# Reading a nanobody interface on an AlpA family phage regulatory protein

The target is a small bacterial protein of the AlpA family of phage regulators.

Target sequence: MAQRKPSFPEFGFVRLPQILACIPICESAWWEGCRTGRYPKPVKLGPRTTAWRVEDIRELIERLGNGEANVR

The binder is a 120-residue nanobody (VHH) with three binding loops, CDR1 to CDR3.

Starting sequence: QLQLQESGPGLVKPSETLSLTCTVSGGSISIPNYLWSWIRQPPGKGLEWIGHILGNGIAVYNPSLKNRVTISVDTSKNQFSLKLSSVTAADTAVYYCARVDMLSRRLDSRGQGTLVTVSS

Predicted complex (target, then binder):
């Protein structure tokens, strides 16, 4: 029964505090990256609820780790 | 200065589980900004990423290996580990652990590598 503090569910959506706990940048840098396309665009789940698809965040983490120059 | 060192058996039988540990010294695995990665290089071939793990335990895996691979972290021992199940001769490779700076996307430290041979 380990891993009772995972930052993300395996499926679904995560909110910004969960993301920034894992990707340590400031909130303004995150939003700028979303606007420019460096980071995934959010989804509105309701009038006051903005979230990101978990798979998009996992793909971002993969891209950050798999940079073409790193492996070459 | 940061050092990474792989450890584990160099010979694994087919169908069994390959298990390696990376011990980190000169830095903490729980510091944010970094991904902790496993990479391998089969004989005569290029490097292949196996997966990455954050200090908090979130892991991402190469899709070609996803069903057979688990990466885990033990912050109390300053270690992270690789388990690759159901191995075949194709999994024979030099295995490296590494640190990647998430912001620069650069591999800034890598272990010396350990050869794991899958053989009867």
């Amino acid at each position: 029964m380990a891993q009772r503090k995972p930052s993300f569910p395996e499926f679904g959506f995560v909110r910004l505090p969960q993301i920034l706990a894992c990707i340590p940048i400031c909130e303004s840098a995150w939003w700028e990256g979303c606007r420019t396309g460096r980071y995934p665009k959010p989804v509105k789940l309701g009038p006051r609820t903005t979230a990101w698809r978990v798979e998009d965040i996992r793909e971002l983490i993969e891209r950050l780790g798999n940079g073409e120059a790193n492996v070459r | 200065q940061l050092q990474l060192q792989e450890s584990g058996p160099g010979l694994v039988k087919p169908s069994e589980t390959l298990s390696l540990t990376c011990t980190v010294s000169g830095g903490s695995i729980s510091i944010p900004n970094y991904l902790w990665s496993w990479i391998r290089q089969p004989p005569g071939k290029g490097l292949e990423w196996i997966g990455h793990i954050l200090g908090n335990g979130i892991a991402v895996y190469n899709p070609s290996l996803k069903n057979r691979v688990t990466i885990s972290v033990d912050t109390s021992k300053n270690q992270f580990s690789l388990k690759l199940s159901s191995v075949t001769a194709a999994d024979t490779a030099v295995y490296y652990c590494a640190r990647v700076d998430m912001l620069s996307r650069r591999l800034d430290s890598r272990g010396q590598g350990t050869l794991v041979t899958v053989s009867s």

Numbering runs sequentially along each chain and follows no antibody scheme. The site on the target combines an N-terminal loop around S7 and F8, a largely nonpolar stretch from C22 to I25, and a helical face bearing R58, I61, L64 and N66.

All structures and binding outcomes here are computed, not measured in a laboratory. Each variant is built on and compared with the reference, meaning the best design so far. Substitutions are always in the binder.

## 1. H52->N + V100->W + R105->L

In the starting design, binder H52 in CDR2 rests against target G65 and N66, hydrogen bonding to the latter. In CDR3, V100 grazes target L64, G65 and N70, and R105 leans on target L64.

After these substitutions, the binder is predicted to hold the target more loosely than the reference does, so the starting design stays. No reliable pose emerges. Tryptophan may crowd the helix, or asparagine may miss the histidine's hydrogen bond, but the effects cannot be separated.

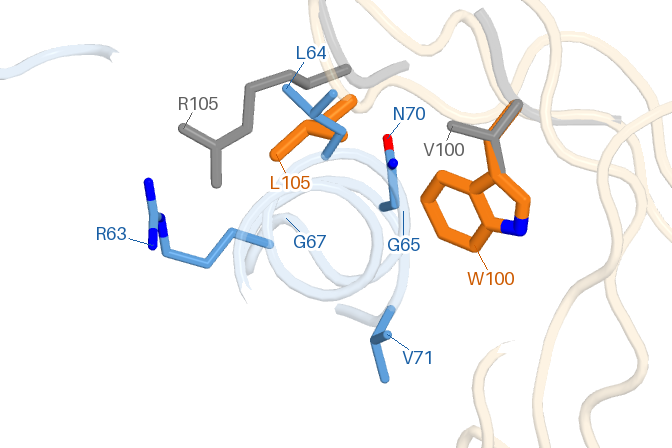
R105->L and V100->W are laid onto the reference pose, with old side chains gray, new ones orange, and target residues, including L64, G65 and N70, blue. Only one of the repeated predictions is pictured each time, with dashes for its possible hydrogen bonds; some don't hold up in repeat predictions, and the text doesn't count them.

## 2. N33->G

Binder N33, in CDR1, lies against target P24.

The variant is predicted to engage the target more strongly and becomes the reference. G33 itself only brushes target C22 and P24, but binder L54 now reaches target I61, and binder M102 reaches target I23. Removing the side chain probably lets the binder settle closer, so other residues collect the new contacts.

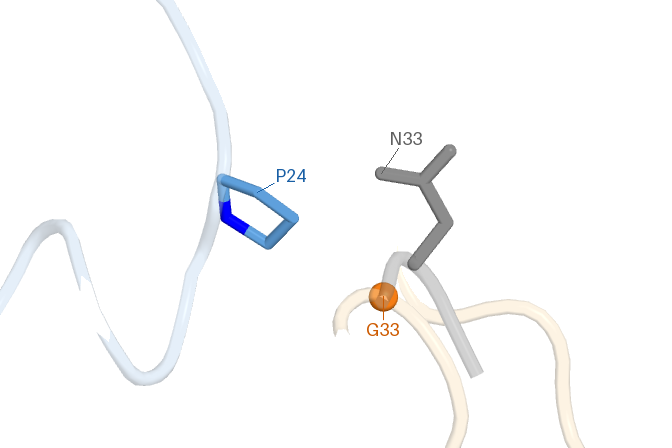
N33->G is shown beside target P24.

## 3. P32->S + V60->F + R106->W

Binder P32 in CDR1 touches target P24, V60 in CDR2 sits against target R58, I61 and E62, and R106 in CDR3 just reaches target A69.

With these introduced, predicted affinity falls sharply, and the reference stands. The binder cannot be placed with confidence. Phenylalanine may be too large for valine's place against the helix, though either of the other substitutions could contribute.

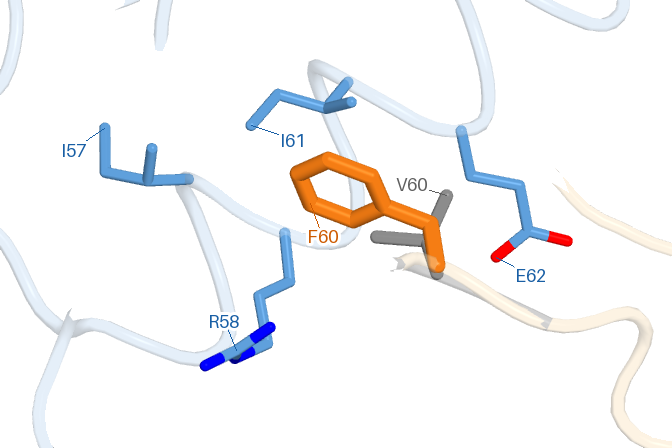
V60->F is laid onto the reference pose near target R58, I61 and E62.

## 4. P32->D

Binder P32, whose ring meets target P24, now changes alone.

P32->D is likely a major setback for predicted binding and is not kept. There is no dependable pose to inspect. One plausible cost is that aspartate's charge, which is best satisfied by water, would lie beside a nonpolar patch.

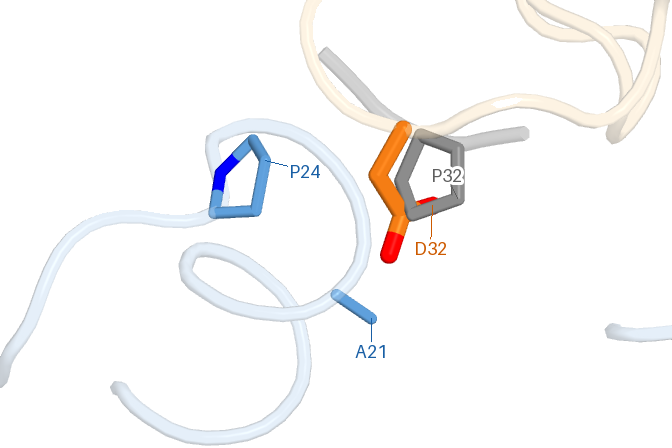
P32->D is laid onto the reference pose beside target A21 and P24.

## 5. P32->S + I58->F + D108->S

Binder P32 contacts target P24, and I58 in CDR2 contacts target F8. D108 in CDR3 has no steady partner.

What follows is a predicted enhancement of binding, and all three substitutions enter the reference. S32 rests on target C22, while S108 still makes no lasting contact. F58 keeps target F8 and adds target V54 and R58. Its larger ring plausibly bridges the N-terminal loop and the helix, although this variant alone cannot assign the credit.

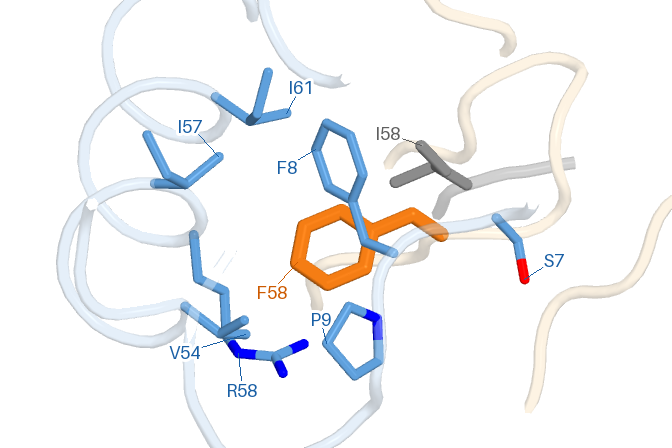
I58->F is shown among target F8, V54, R58 and I61.

## 6. L103->I

Binder L103, in CDR3, makes glancing contact with target P24 and I25.

Compared with the reference, the binder carrying L103->I shows essentially no change in predicted affinity, and leucine stays. Isoleucine skims the same residues. So loose a contact probably cannot distinguish two nonpolar side chains of equal size.

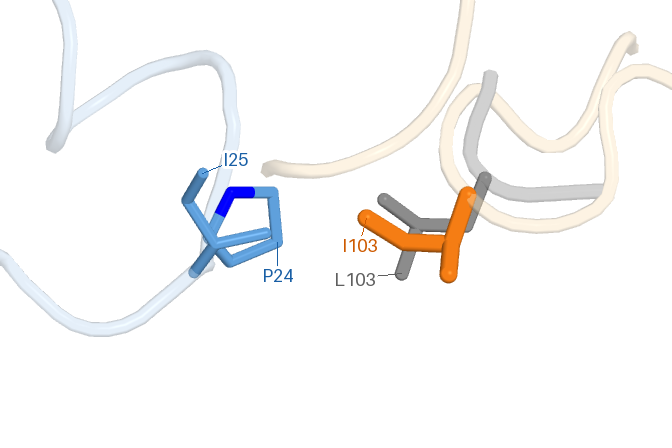
L103->I is shown next to target P24 and I25.

## 7. F58->Y

Binder F58 nestles among target F8, V54 and R58. Tyrosine adds a hydroxyl to the tip of its ring.

After F58->Y, the binder is expected to hold on far more loosely, so phenylalanine remains. No trustworthy pose results. The hydroxyl may lack room or a hydrogen-bonding partner, and burying an unpaired polar group is costly.

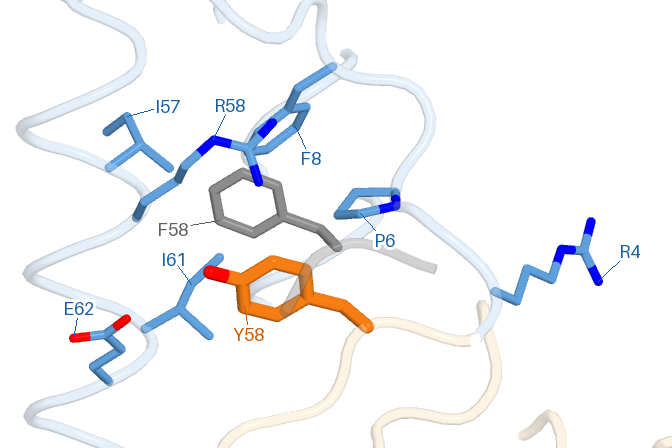
F58->Y is shown with target F8, I57, R58 and I61.

## 8. F58->I

This substitution restores the starting isoleucine in place of the ring that touches target F8, V54 and R58.

The variant engages the target much less strongly in the prediction and is set aside. I58 retains only target F8. Because this reversal isolates position 58, it supports the inference that phenylalanine's reach to the helix matters to the gain in variant 5.

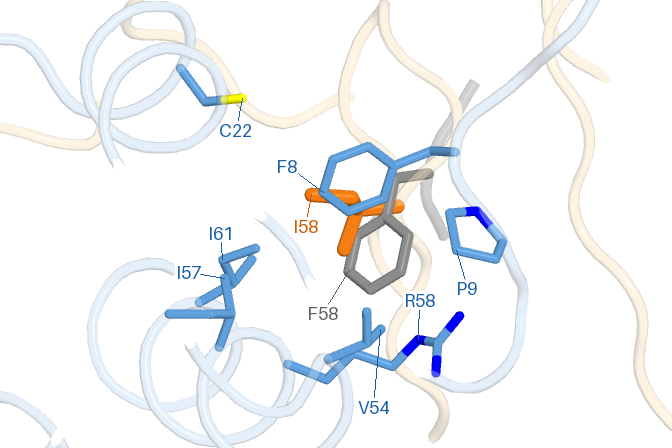
F58->I is shown with target F8, V54 and R58.

## 9. S32->N + N56->G + R105->Q

Binder S32 touches target C22, N56 in CDR2 touches target S7, and R105 lies along target L64 and G67.

With these introduced, computed affinity drops steeply, and the reference is unchanged. The pose is uncertain. Glycine removes a contacting side chain and may loosen CDR2, but its share of the loss is unknown.

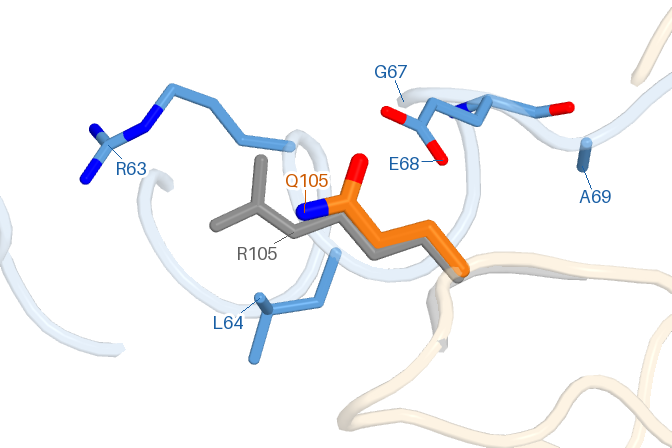
R105->Q is laid onto the reference pose near target L64 and G67.

## 10. S32->P + G55->D

Binder S32 sits against target C22, while G55 in CDR2 has no consistent contact.

The pair is likely an improvement in predicted binding, and both substitutions carry forward. The restored P32 covers target C22 and P24, and D55 forms a salt bridge with target K5. Binder L35 gains contact with target L64, binder N56 meets target K5, and the F58 backbone hydrogen bonds to target S7. The charge pair may secure the target's N-terminal loop while proline stiffens CDR1, but neither substitution is tested alone.

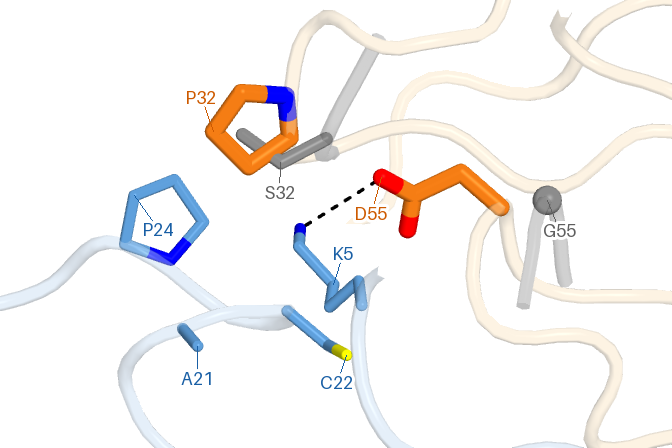
S32->P and G55->D are shown with target K5, C22 and P24.

## 11. L35->P + D55->T + G57->V

Binder L35 in CDR1 presses on target I61 and L64. In CDR2, D55 pairs with target K5, and G57 grazes target S7.

The predicted result is severely impaired binding, and none is kept. No convincing pose is available, but each substitution has a possible cost: proline restricts the backbone, threonine cannot form the salt bridge, and valine may strain a turn suited to glycine.

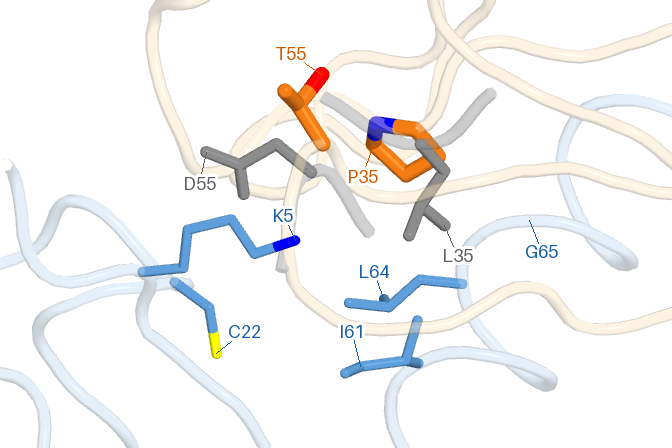
L35->P and D55->T are shown with target K5, I61 and L64.

## 12. L35->K + F58->P

Binder L35 contacts target I61 and L64. Binder F58 lies against target F8, V54 and R58, with its backbone bonded to target S7.

Relative to the reference, which stays, this variant shows a large loss of modelled affinity and has no well-defined pose. Lysine would bring charge to a nonpolar surface, while proline removes both the aromatic ring and a backbone hydrogen-bond donor. Either could be enough.

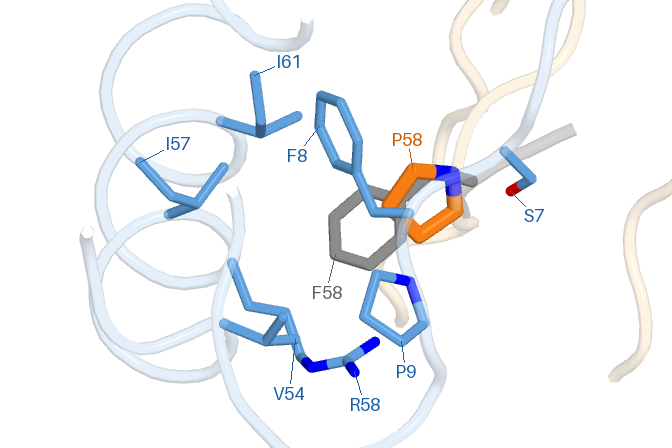
F58->P is laid onto the reference pose among target S7, F8, V54 and R58.

## 13. G33->A + N56->L + G57->A

In the current reference, binder G33 and target C22 share a hydrogen bond between their backbones. Binder N56 touches target K5, S7 and C22 and bonds through its backbone to that serine, which binder G57 also brushes.

After these substitutions, the predicted grip is far looser, and the reference holds. The binder's placement is unresolved. Even a methyl group may be too much where glycine allows a close approach, though the loss of asparagine could matter as well.

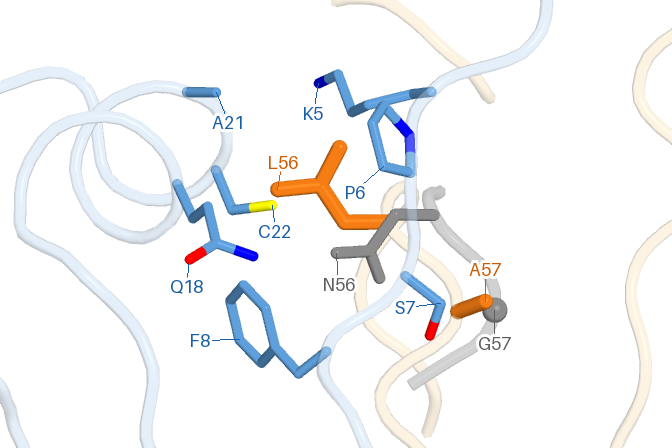
N56->L and G57->A are laid onto the reference pose near target K5, S7 and C22.

## 14. L35->T + L103->D

Binder L35 rests on target I61 and L64, and binder L103 now sits against target I25.

The variant is predicted to engage the target far less strongly, so both leucines stay. Without a reliable pose the reason is tentative, but both substitutions offer nonpolar target residues a more polar partner, probably weakening hydrophobic packing.

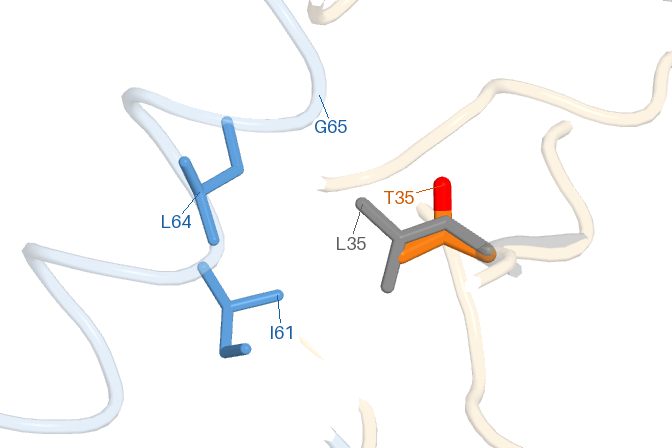
L35->T is laid onto the reference pose beside target I61, L64 and G65.

## 15. N56->Y

Binder N56 fits among target K5, S7 and C22, with a backbone hydrogen bond to the serine.

With tyrosine introduced, predicted affinity falls a long way, and asparagine is retained. Y56 keeps target K5 and C22 but loses target S7. Binder F58 gains target I61, and binder V60 gains target E62. However, target C22 loses its contact with binder P32 and its hydrogen bond with binder G33, and binder L54 leaves target F8. The bulky ring appears to pry apart neighboring contacts worth more than those gained.

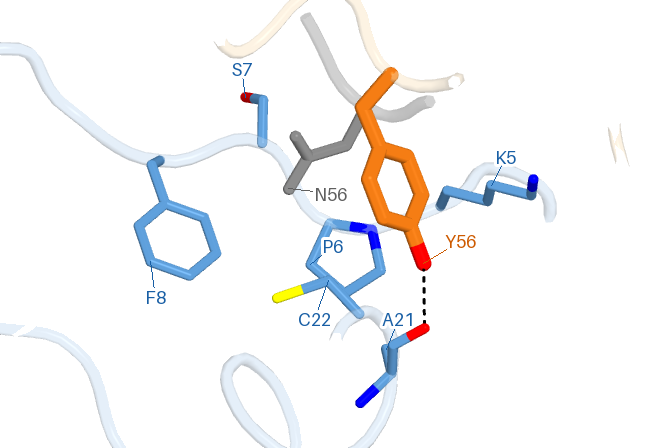
N56->Y is shown with target K5, S7, F8 and C22.

## 16. G33->I + L35->M + F58->H

Binder G33 bonds to the backbone of target C22, L35 meets target I61 and L64, and F58 spans target F8, V54 and R58 while bonding to target S7.

What follows in the prediction is a marked impairment of binding, leaving the reference in place. No pose is firm enough to interpret. Isoleucine may block the close backbone approach, and histidine is a smaller, more polar ring than phenylalanine. Methionine's effect cannot be read separately.

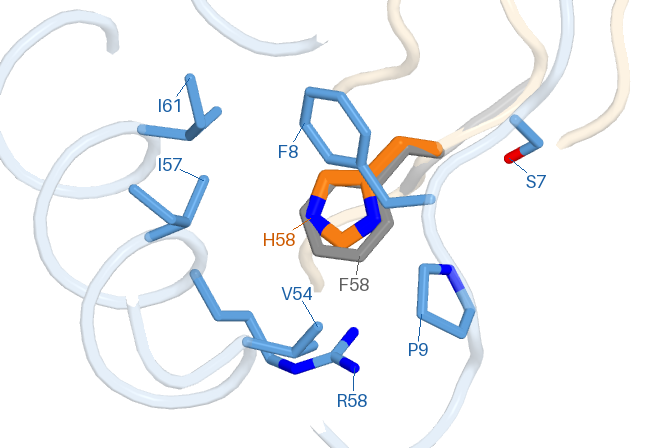
F58->H is laid onto the reference pose among target F8, V54 and R58.

## 17. P32->R + N56->F

Binder P32 covers target C22 and P24, while binder N56 engages target K5, S7 and C22.

Compared with the reference, this binder shows a loss of predicted affinity and is not adopted. R32 reaches target P6 and hydrogen bonds to the backbone of target A21, and F56 touches target K5, P6, F8 and C22. Binder F58 adds target I61, and binder L103 adds target P24. Yet binder G33 loses its bond to target C22, and binder L54 loses target F8 and I61. As with tyrosine, a ring at position 56 may disturb the central fit, although arginine could also be involved.

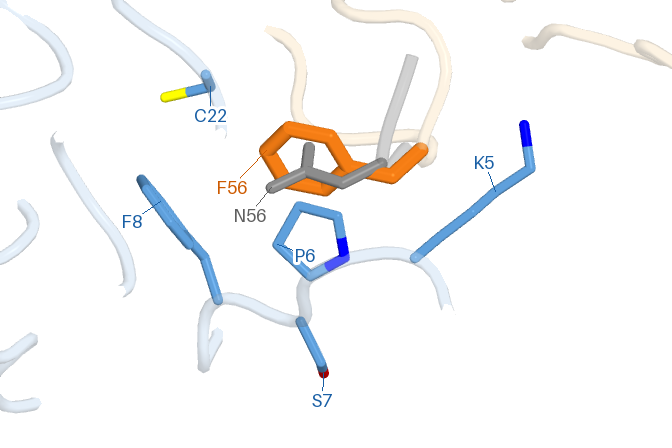
N56->F is shown with target K5, P6, F8 and C22.

## 18. L54->F

Binder L54, in CDR2, touches target F8, C22 and I61, where the parts of the site meet.

L54->F is likely a serious setback for modelled binding, and leucine stays. The pose shifts, with F54 lying on target I23 and P24 instead. Binder G33 switches its backbone bond from target C22 to P24, binder N56 bonds to the backbone of target A21, and binder H52 meets target I61. Meanwhile, binder P32 loses target C22 and binder L35 loses target I61. The ring probably cannot fit leucine's space and pushes the binder into a poorer alignment.

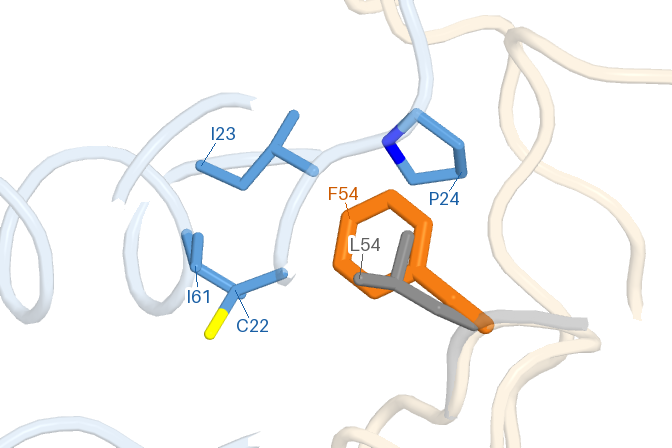
L54->F is shown with the old binder laid onto the new pose, near target C22, I23, P24 and I61.

## 19. P32->D + A59->P + M102->V

Binder P32 contacts target C22 and P24, the backbone of A59 in CDR2 hydrogen bonds to target R58, and M102 in CDR3 touches target I23 and L64.

After these substitutions, the binder is predicted to hold on much more loosely, and the reference remains. There is no credible pose. P32->D is already unfavorable alone in variant 4, so the added costs of constraining position 59 or shortening position 102 are uncertain.

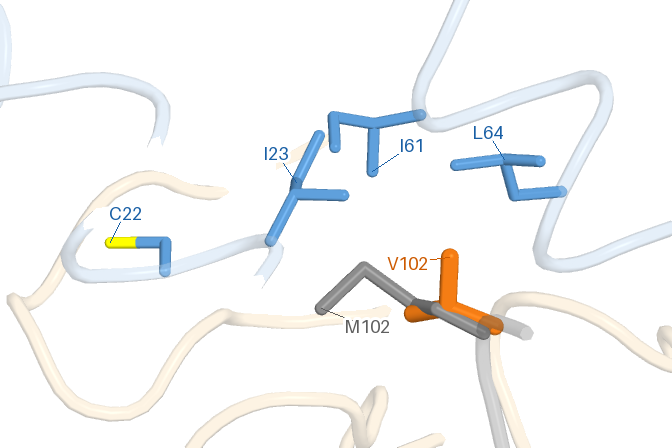
M102->V is laid onto the reference pose near target I23, I61 and L64.

## What this target wants from a binder

The best design overall is variant 10, which differs from the start by N33->G + G55->D + I58->F + D108->S. Its predicted binding is far better than that of the start, and its modelled interface is moderately confident.

Final sequence: QLQLQESGPGLVKPSETLSLTCTVSGGSISIPGYLWSWIRQPPGKGLEWIGHILDNGFAVYNPSLKNRVTISVDTSKNQFSLKLSSVTAADTAVYYCARVDMLSRRLSSRGQGTLVTVSS

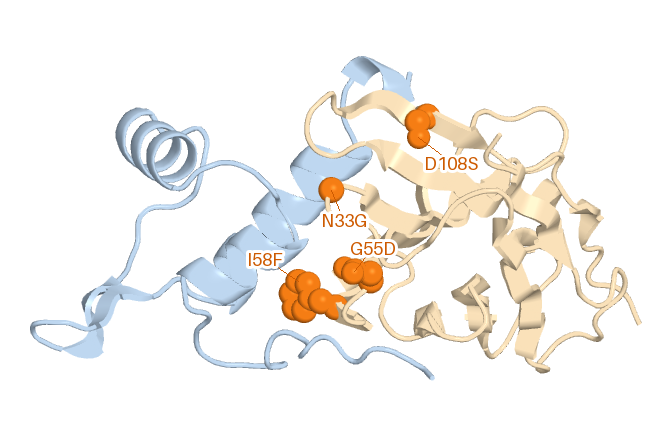
The whole final complex shows the target in pale blue and the binder in pale orange, with side chains that differ from the start as orange spheres.

The predictions favor a closely fitted nonpolar center in CDR2. Phenylalanine at binder position 58 links target F8 to V54 and R58, and leucine at 54 fits between target F8, C22 and I61. Beside them, compact asparagine at 56 lies against the target's N-terminal loop. In CDR1, glycine at 33 appears to let the backbone approach target C22. Single substitutions support each of these choices.

The evidence is less direct for aspartate at binder position 55 opposite target K5, proline at 32 over target C22 and P24, and nonpolar side chains at 35, 60 and 102 along the helix. Binder W49 and H52 hydrogen bond to target N66, and the binder's backbone bonds to target R58 and N70, but these bonds are not tested in isolation. Binder position 103 accepts either leucine or isoleucine, and S108 has no demonstrated role.

The predictions disfavor aspartate at binder position 32, phenylalanine at 54, aromatic rings at 56, and tyrosine or isoleucine at 58. More broadly, they favor side chains that preserve the close fit around target F8, C22 and I61 over larger ones that add contacts at its expense.